A phenylalanine on a helix near the C-terminus stood out at this site on the target, a Helicobacter nucleoside triphosphate pyrophosphatase. It formed a hydrophobic patch with a proline and an isoleucine, beside a β-strand with backbone available for pairing.

Target: MLLLASSSPTRKTLLEDFGVVFEQYPLAFEEEKISTITPKSFAYQACRLKLESVLKEIKELKQNAILVADSVIEVEGKLQRKAQTKEQAKAMLELQSGREITIITAQILKSKNLEVCDVSKTRLWLGDFKEKDLQKYLDSGLWNGKAGGVMVEGFHKKYILKQNGLLSTAMGLSVEKFLPFFEII

Starting 71-residue minibinder: NHLLKKLLKKIQKAIERFIELVVEMEKDNPDFFAQVIVHFRDPKDGKLKIITVIIEKNNGVLTITITVRLA

Folding the sequences together gives this model.
């Protein structure tokens, strides 16, 4: 039995789609405490901090292992985190339009005797966003809680011209890569 | 010893499956990078042991590197 320590509905759906048995534990996390400059370091450190946070919060763990994950976006050499305002989300999305973006997802599986760490990335080559579509997405609020406002299962889906890497990585959890390890926890 | 061999066999099997899955999933991708780092604490001596698996394809050329360290 796996504990998914994440508030992400998308990560929940990914595990369900791959037939993984788990329970979700919603986790609040403050990204401001991370000071590293590389996207891979940032995602990994966020995962470490999330793991530490859930271990401090849980009085008794009934599951065999905890899974945490974190995603960041790199566009034009710049890191995009969760937008704090609609205006920030707009700026992030406008930078993505017609460009290549990279989604970096770090994930950690921790059991009593085992810890498995992965940092994966997916590159997407995006078409130019239509202003009408972009405005509708911004007004919807669905960008909230997403690194760079990236929603590959939604707004971004029709704009993906080319993909290198797993769609699951771009959605926030590289489930395929951990399937063998879920079997030995 | 027996406990260490049993745990290492489980980890080895999982790593082999990880490699097979990644290679198959990326079989048509000429350029990719995959890595997994496995930490386990040996119940006999309490020491941390680390296995790093790197799978790379660069212009269609596949490289798999497995590094094992004992702390």
């Amino acid at each position: 039995m796996l504990l998914l320590a994440s508030s992400s509905p998308t990560r929940k759906t990914l595990l369900e789609d791959f037939g993984v048995v788990f329970e979700q534990y919603p986790l609040a996390f403050e990204e401001e405490k991370i000071s590293t400059i590389t996207p891979k370091s940032f995602a990994y450190q966020a995962c470490r901090l999330k793991l530490e946070s859930v271990l401090k919060e849980i009085k008794e763990l009934k599951q065999n292992a905890i899974l945490v994950a974190d995603s960041v976006i790199e566009v034009e050499g710049k890191l995009q985190r969760k937008a704090q305002t609609k205006e920030q989300a707009k700026a992030m999305l406008e930078l993505q339009s017609g460009r290549e973006i990279t989604i970096i997802t770090a994930q950690i599986l921790k059991s009593k005797n085992l810890e498995v760490c992965d940092v994966s990335k997916t590159r997407l080559w995006l078409g130019d966003f239509k202003e009408k579509d972009l405005q509708k997405y911004l007004d919807s609020g669905l960008w909230n809680g997403k690194a760079g406002g990236v929603m590959v299962e939604g707004f971004h889906k029709k704009y993906i011209l080319k993909q290198n890497g797993l769609l699951s990585t771009a959605m926030g959890l590289s489930v395929e890569k951990f399937l063998p390890f879920f079997e030995i926890i | 010893n027996h406990l260490l061999k049993k745990l290492l066999k489980k980890i080895q099997k999982a790593i082999e499956r990880f490699i097979e899955l990644v290679v198959e999933m990326e079989k048509d991708n000429p350029d990719f990078f995959a890595q997994v780092i496995v930490h386990f604490r040996d119940p006999k001596d309490g020491k941390l042991k680390i296995i790093t698996v790197i799978i790379e394809k660069n212009n269609g050329v596949l490289t798999i590197t497995i590094t094992v360290r004992l702390a």

The binder's main helix lay across the target's Pro180, Phe181 and Ile184, while its first strand paired with the target's Asn113, Glu115 and Cys117. Nothing was measured in a lab; every structure and outcome here was computed. Each variant was compared with the parent, the best design at that point. Substitutions always refer to the binder.

## Variant 1: Asp31Thr, Ile37Leu, Val38Met

Scored Asp31Thr, Ile37Leu and Val38Met together. Predicted verdict: neutral. In the binder's loop, Thr31 lost the backbone hydrogen bond Asp31 had made to the target's Asn164. On the strand, Leu37 kept the pairing with the target's Cys117, and Met38 touched Val116 and Phe181 as valine had. Preserving both backbone pairing and hydrophobic character probably made the set tolerable. The parent stayed.

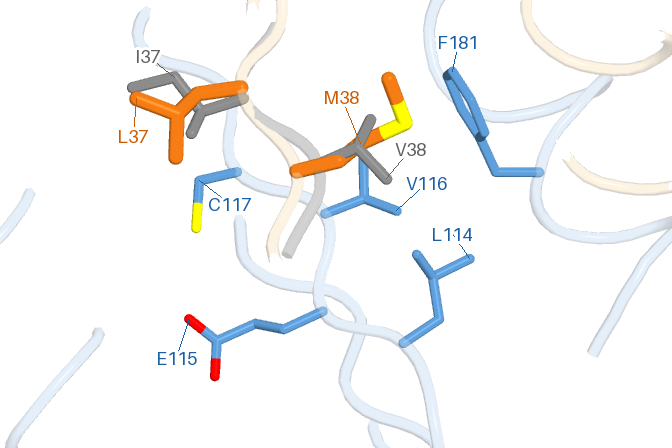
Val38Met and Ile37Leu near the target's Val116, Cys117 and Phe181, with old side chains gray, new ones orange and target residues blue. Only one of the repeated predictions is pictured each time, with dashes for its possible hydrogen bonds; some don't hold up in repeat predictions, and the text doesn't count them.

## Variant 2: Met25His

Scored the Met25His variant; predicted verdict inconsequential. Met25, on the helix, had rested against the target's Leu166 and Glu176. Histidine kept Leu166 and exchanged Glu176 for Gly165, suggesting that this spot could accept a more polar side chain. It was not carried forward.

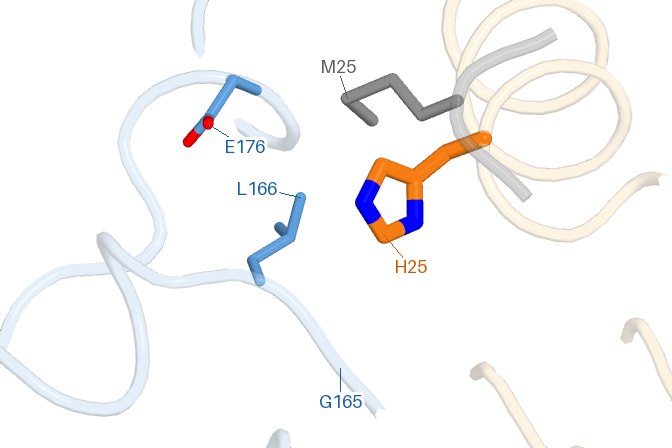
Met25His with the target's Gly165, Leu166 and Glu176.

## Variant 3: Arg17Gln

Arg17Gln was predicted to leave the binder about as potent as the parent. This helix position lost its salt bridge to the target's Glu183 but still leaned on Pro180. Exposed salt bridges often contribute little because water competes for both charges, which may have applied here. Arg17 stayed.

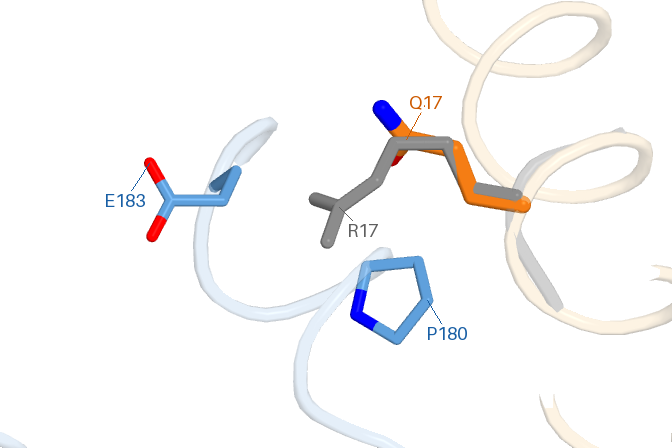
Arg17Gln with the target's Pro180 and Glu183.

## Variant 4: His39Glu

Scored His39Glu. Predicted verdict: gain. Both residues paired with the target's Glu115 through the strand backbone, and glutamate also brought a negative charge close to that acidic side chain. That would ordinarily be unfavorable, so the contacts did not explain the improvement. This became the parent.

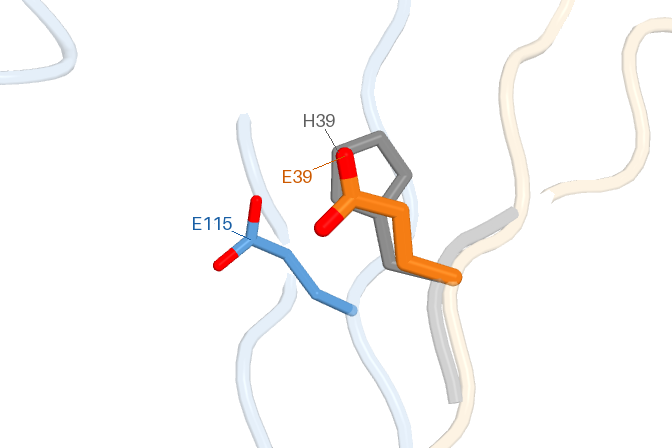
His39Glu beside the target's Glu115.

## Variant 5: Ile11Val, Ile15Val, Phe18Tyr

Scored the Ile11Val, Ile15Val, Phe18Tyr variant; predicted verdict inconsequential. On the helix, the isoleucines at 11 and 15 had contacted the target's Leu114 and Phe181, respectively, and the shorter valines only grazed them. Tyr18 kept the ring's contacts with the target's Lys177 and Phe181, which may have mattered more. None was retained.

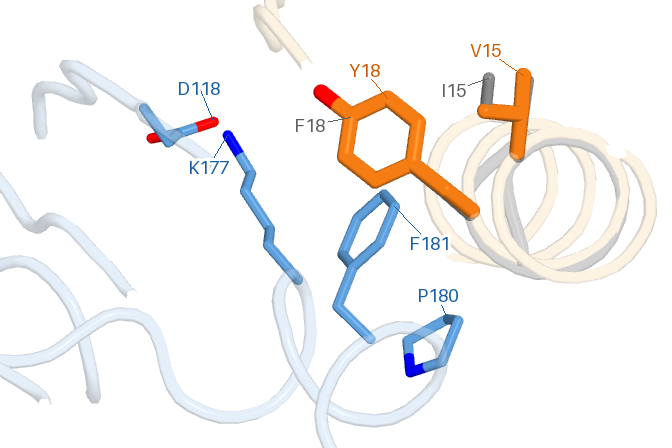
Phe18Tyr and Ile15Val with the target's Asp118, Lys177, Pro180 and Phe181.

## Variant 6: Ala14Trp

Ala14Trp was predicted to make the binder far less potent than the parent. Ala14 had nestled against the target's Pro180, Phe181 and Ile184. Tryptophan reached Glu183 but lost Phe181, and the binder shifted, pulling its Lys10, Ile11 and Ile15 off their partners. New contacts farther along the helix did not compensate. The indole apparently held the helix away from a surface that a methyl group had fitted closely. Alanine stayed.

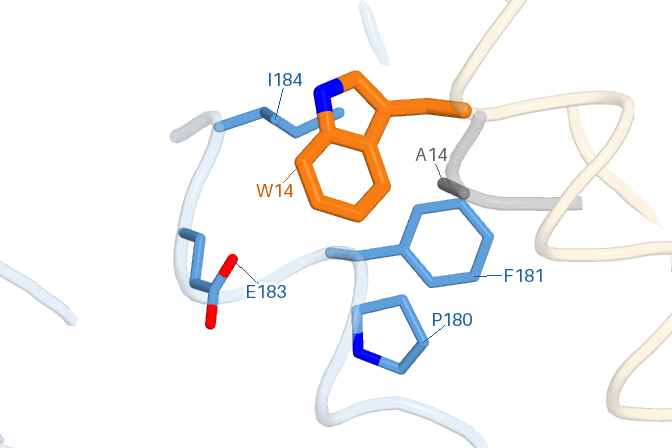
Ala14Trp with the target's Pro180, Phe181, Glu183 and Ile184.

## Variant 7: Leu7Phe, Phe18Val, Met25Phe

Scored Leu7Phe, Phe18Val and Met25Phe together. Predicted verdict: loss. Phe7, in a loop, made firmer contact with the target's Asn113, and Phe25 kept methionine's partners. Val18 touched the target's Pro180 and Phe181 but no longer Lys177, while the binder's Ala14 lost Ile184. Removing the central aromatic ring was a plausible cause, though it was never tested alone. The parent stayed.

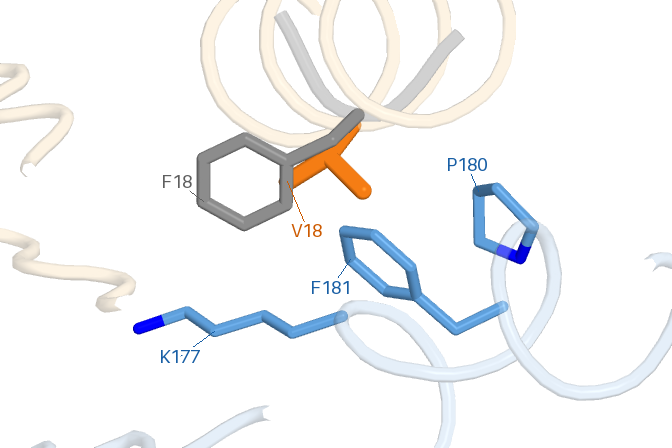
Phe18Val with the target's Lys177, Pro180 and Phe181.

## Variant 8: Arg17Met, Val36Met, Val38Phe

Scored the Arg17Met, Val36Met, Val38Phe variant; predicted verdict strongly detrimental. Met17 still met the target's Pro180. On the strand, Met36 kept Phe181 and added Leu114, but Phe38 left Val116 and Phe181 for Leu114. The binder moved, and its Lys10, Ile11 and Ala14 each lost contact with a partner. Extra bulk on the strand probably crowded the interface, although no single substitution could be blamed. All were dropped.

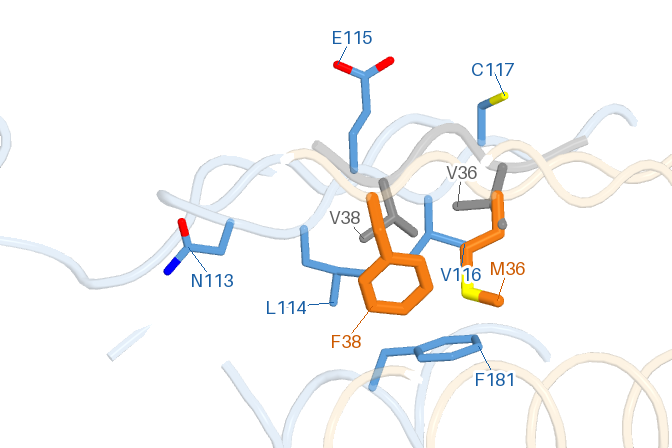
Val36Met and Val38Phe, with the old binder overlaid on the new pose, near the target's Asn113 to Cys117 and Phe181.

## Variant 9: Phe32Tyr

Phe32Tyr was expected from the model to leave potency about level with the parent's. Neither ring, at the beginning of the binder's strand, held a consistent contact with the target, so the added hydroxyl had no evident partner. The parent stayed.

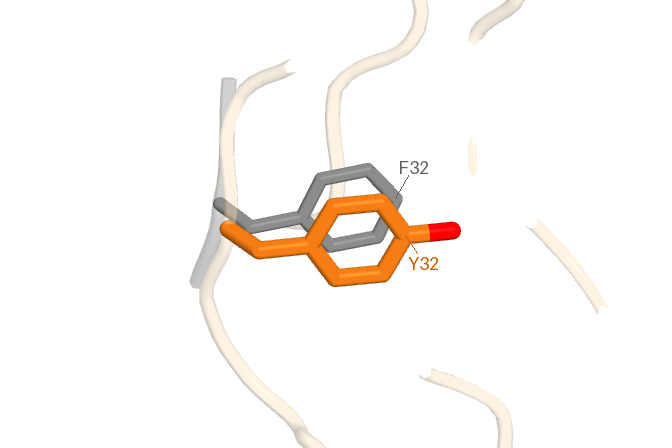
Phe32Tyr, with no target residue close enough to be drawn.

## Variant 10: Glu39Lys

Scored Glu39Lys. Predicted verdict: neutral. Lysine kept the backbone pairing with the target's Glu115, lay against it and formed a salt bridge, but also approached the target's positive Arg48. Those effects may have offset each other. With opposite charges faring alike, position 39 showed no simple charge preference. Glu39 stayed.

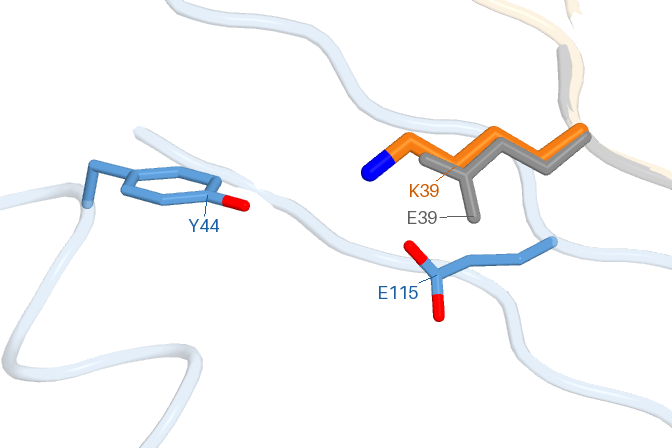
Glu39Lys with the target's Tyr44 and Glu115.

## Variant 11: Arg17Tyr, Asn29Tyr, Glu39Ile

Scored the Arg17Tyr, Asn29Tyr, Glu39Ile variant; predicted verdict detrimental. Tyr17 remained on the target's Pro180, and Ile39 both paired with and lay against Glu115. In the loop, Tyr29 traded a hydrogen bond to the target's Asn164 for nonpolar contact with it and a bond to the Gln163 backbone. The binder's Ala14, Leu21 and Met25 lost Ile184, Pro180 and Glu176, respectively, though Leu21 picked up Glu176. A less well seated helix may explain the decline, but the responsible substitution was unclear. None was kept.

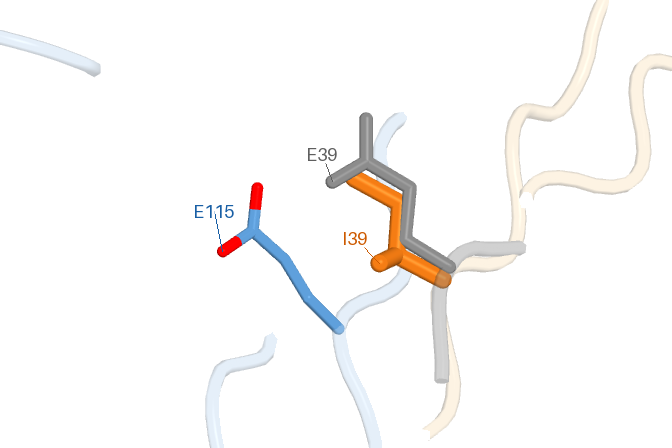
Glu39Ile beside the target's Glu115.

## Variant 12: Leu8Pro

Leu8Pro was predicted to make the binder more potent than the parent. Neither residue, in the loop just before the main helix, made lasting contact with the target, and the only interface change was the binder's Ile15 loosening from Phe181. Proline restricts the backbone and might have helped define the start of the helix, but the contacts offered no explanation. This became the parent.

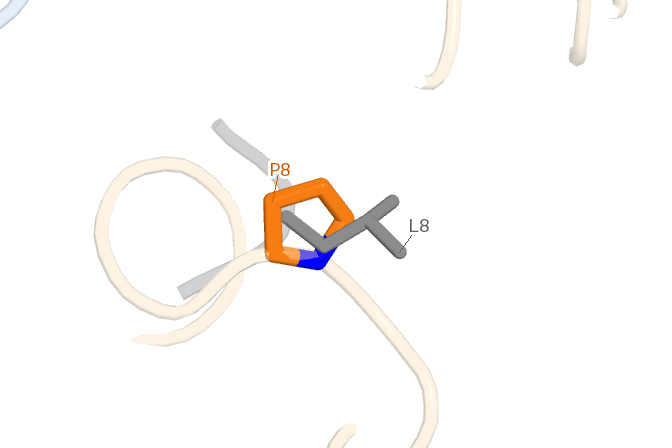
Leu8Pro, with no target residue near enough to be shown.

## Variant 13: Val36Trp

Scored Val36Trp. Predicted verdict: large loss. Valine had sat against the target's Phe181, and tryptophan touched both Phe181 and Val116. However, the binder shifted: its Ala14 lost Pro180 and Ile184, and its Lys10 also lost Ile184. A bulky strand residue seemed to gain local contact by dislodging the helix. Valine stayed.

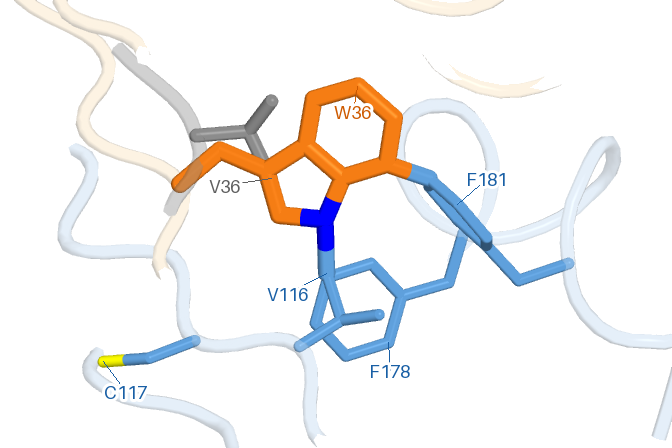
Val36Trp with the target's Val116, Cys117, Phe178 and Phe181.

## Variant 14: Ile15Thr, Phe32Tyr, Glu39His

Scored the Ile15Thr, Phe32Tyr, Glu39His variant; predicted verdict beneficial. The binder moved and its strand pairing slid by two residues, so His39 paired with the target's Asn113 instead of Glu115, and Ile37 with Glu115 instead of Cys117. Tyr32 now lay against the target's Asp118 and hydrogen-bonded to it, whereas Phe32 had lacked a partner. Thr15, like isoleucine, only brushed Phe181.

The binder's Phe18 gained Val116 and Phe178, and Ile11 gained Ile184, while Arg17 lost its Glu183 salt bridge and Val38 left Val116. Phe32Tyr alone had been neutral, and His39 had earlier fared worse than glutamate, so the benefit probably depended on the combination and its new pose. This became the parent.

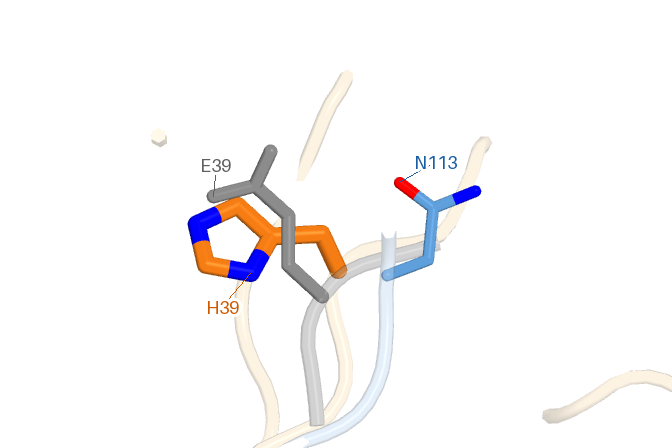
Glu39His near the target's Asn113, with the old binder overlaid on the new pose.

## Variant 15: Asp31Trp

Asp31Trp was predicted to leave the binder about as potent as the parent. Asp31, in the loop, had only skimmed the target's Lys40 and Lys121, whereas tryptophan lay against both and against Val119. Added contact at this edge may simply have been worth little. It was not retained.

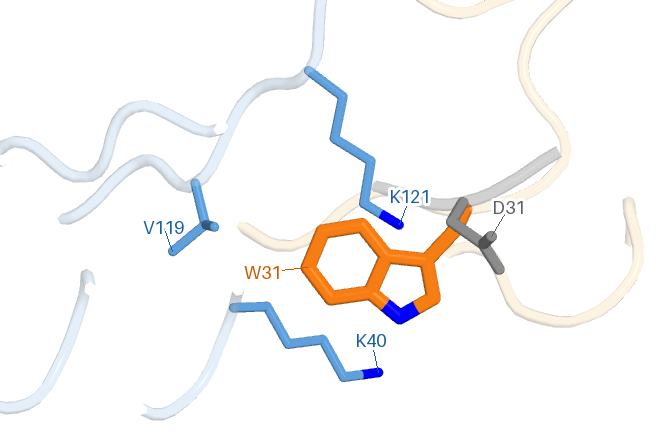
Asp31Trp with the target's Lys40, Val119 and Lys121.

## Overall

The best design was variant 14, carrying Leu8Pro, Ile15Thr and Phe32Tyr, with position 39 back at histidine. It was predicted to be far better than the start, with a confidently modelled interface.

Final design: NHLLKKLPKKIQKATERFIELVVEMEKDNPDYFAQVIVHFRDPKDGKLKIITVIIEKNNGVLTITITVRLA

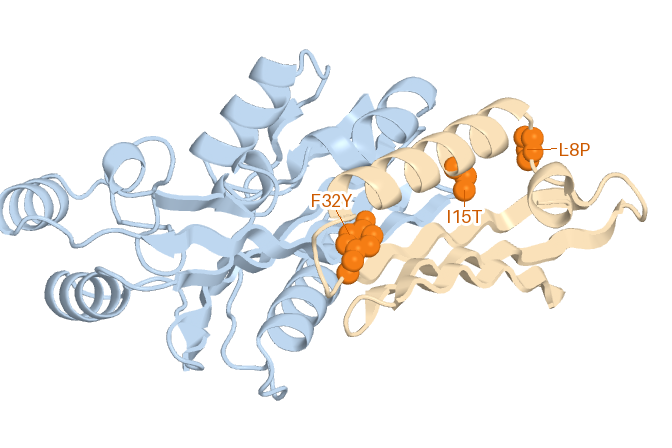
The whole final complex, with the target pale blue, the binder pale orange and side chains that differ from the start as orange spheres.

The predictions favored close hydrophobic packing around the target's Phe181. On the binder, that meant a small Ala14 against Pro180, Phe181 and Ile184, a compact Val36 against Val116 and Phe181, and probably an aromatic residue at 18, reaching Val116, Lys177, Phe178 and Phe181. The binder's Lys10, Ile11 and Leu21 flanked this core.

The favored pose also paired the backbone of binder residues 33, 35, 37 and 39 with the target's Val119, Cys117, Glu115 and Asn113. The binder's Tyr32 bonded to Asp118 and its Glu26 to Lys177, though neither contact's contribution was isolated. Binder positions 17, 25 and 31 tolerated the single substitutions tried, and a salt bridge at 17 or 39 brought no clear predicted advantage. Above all, the predictions argued against bulky side chains at 14 or 36, which displaced the helix from the hydrophobic patch.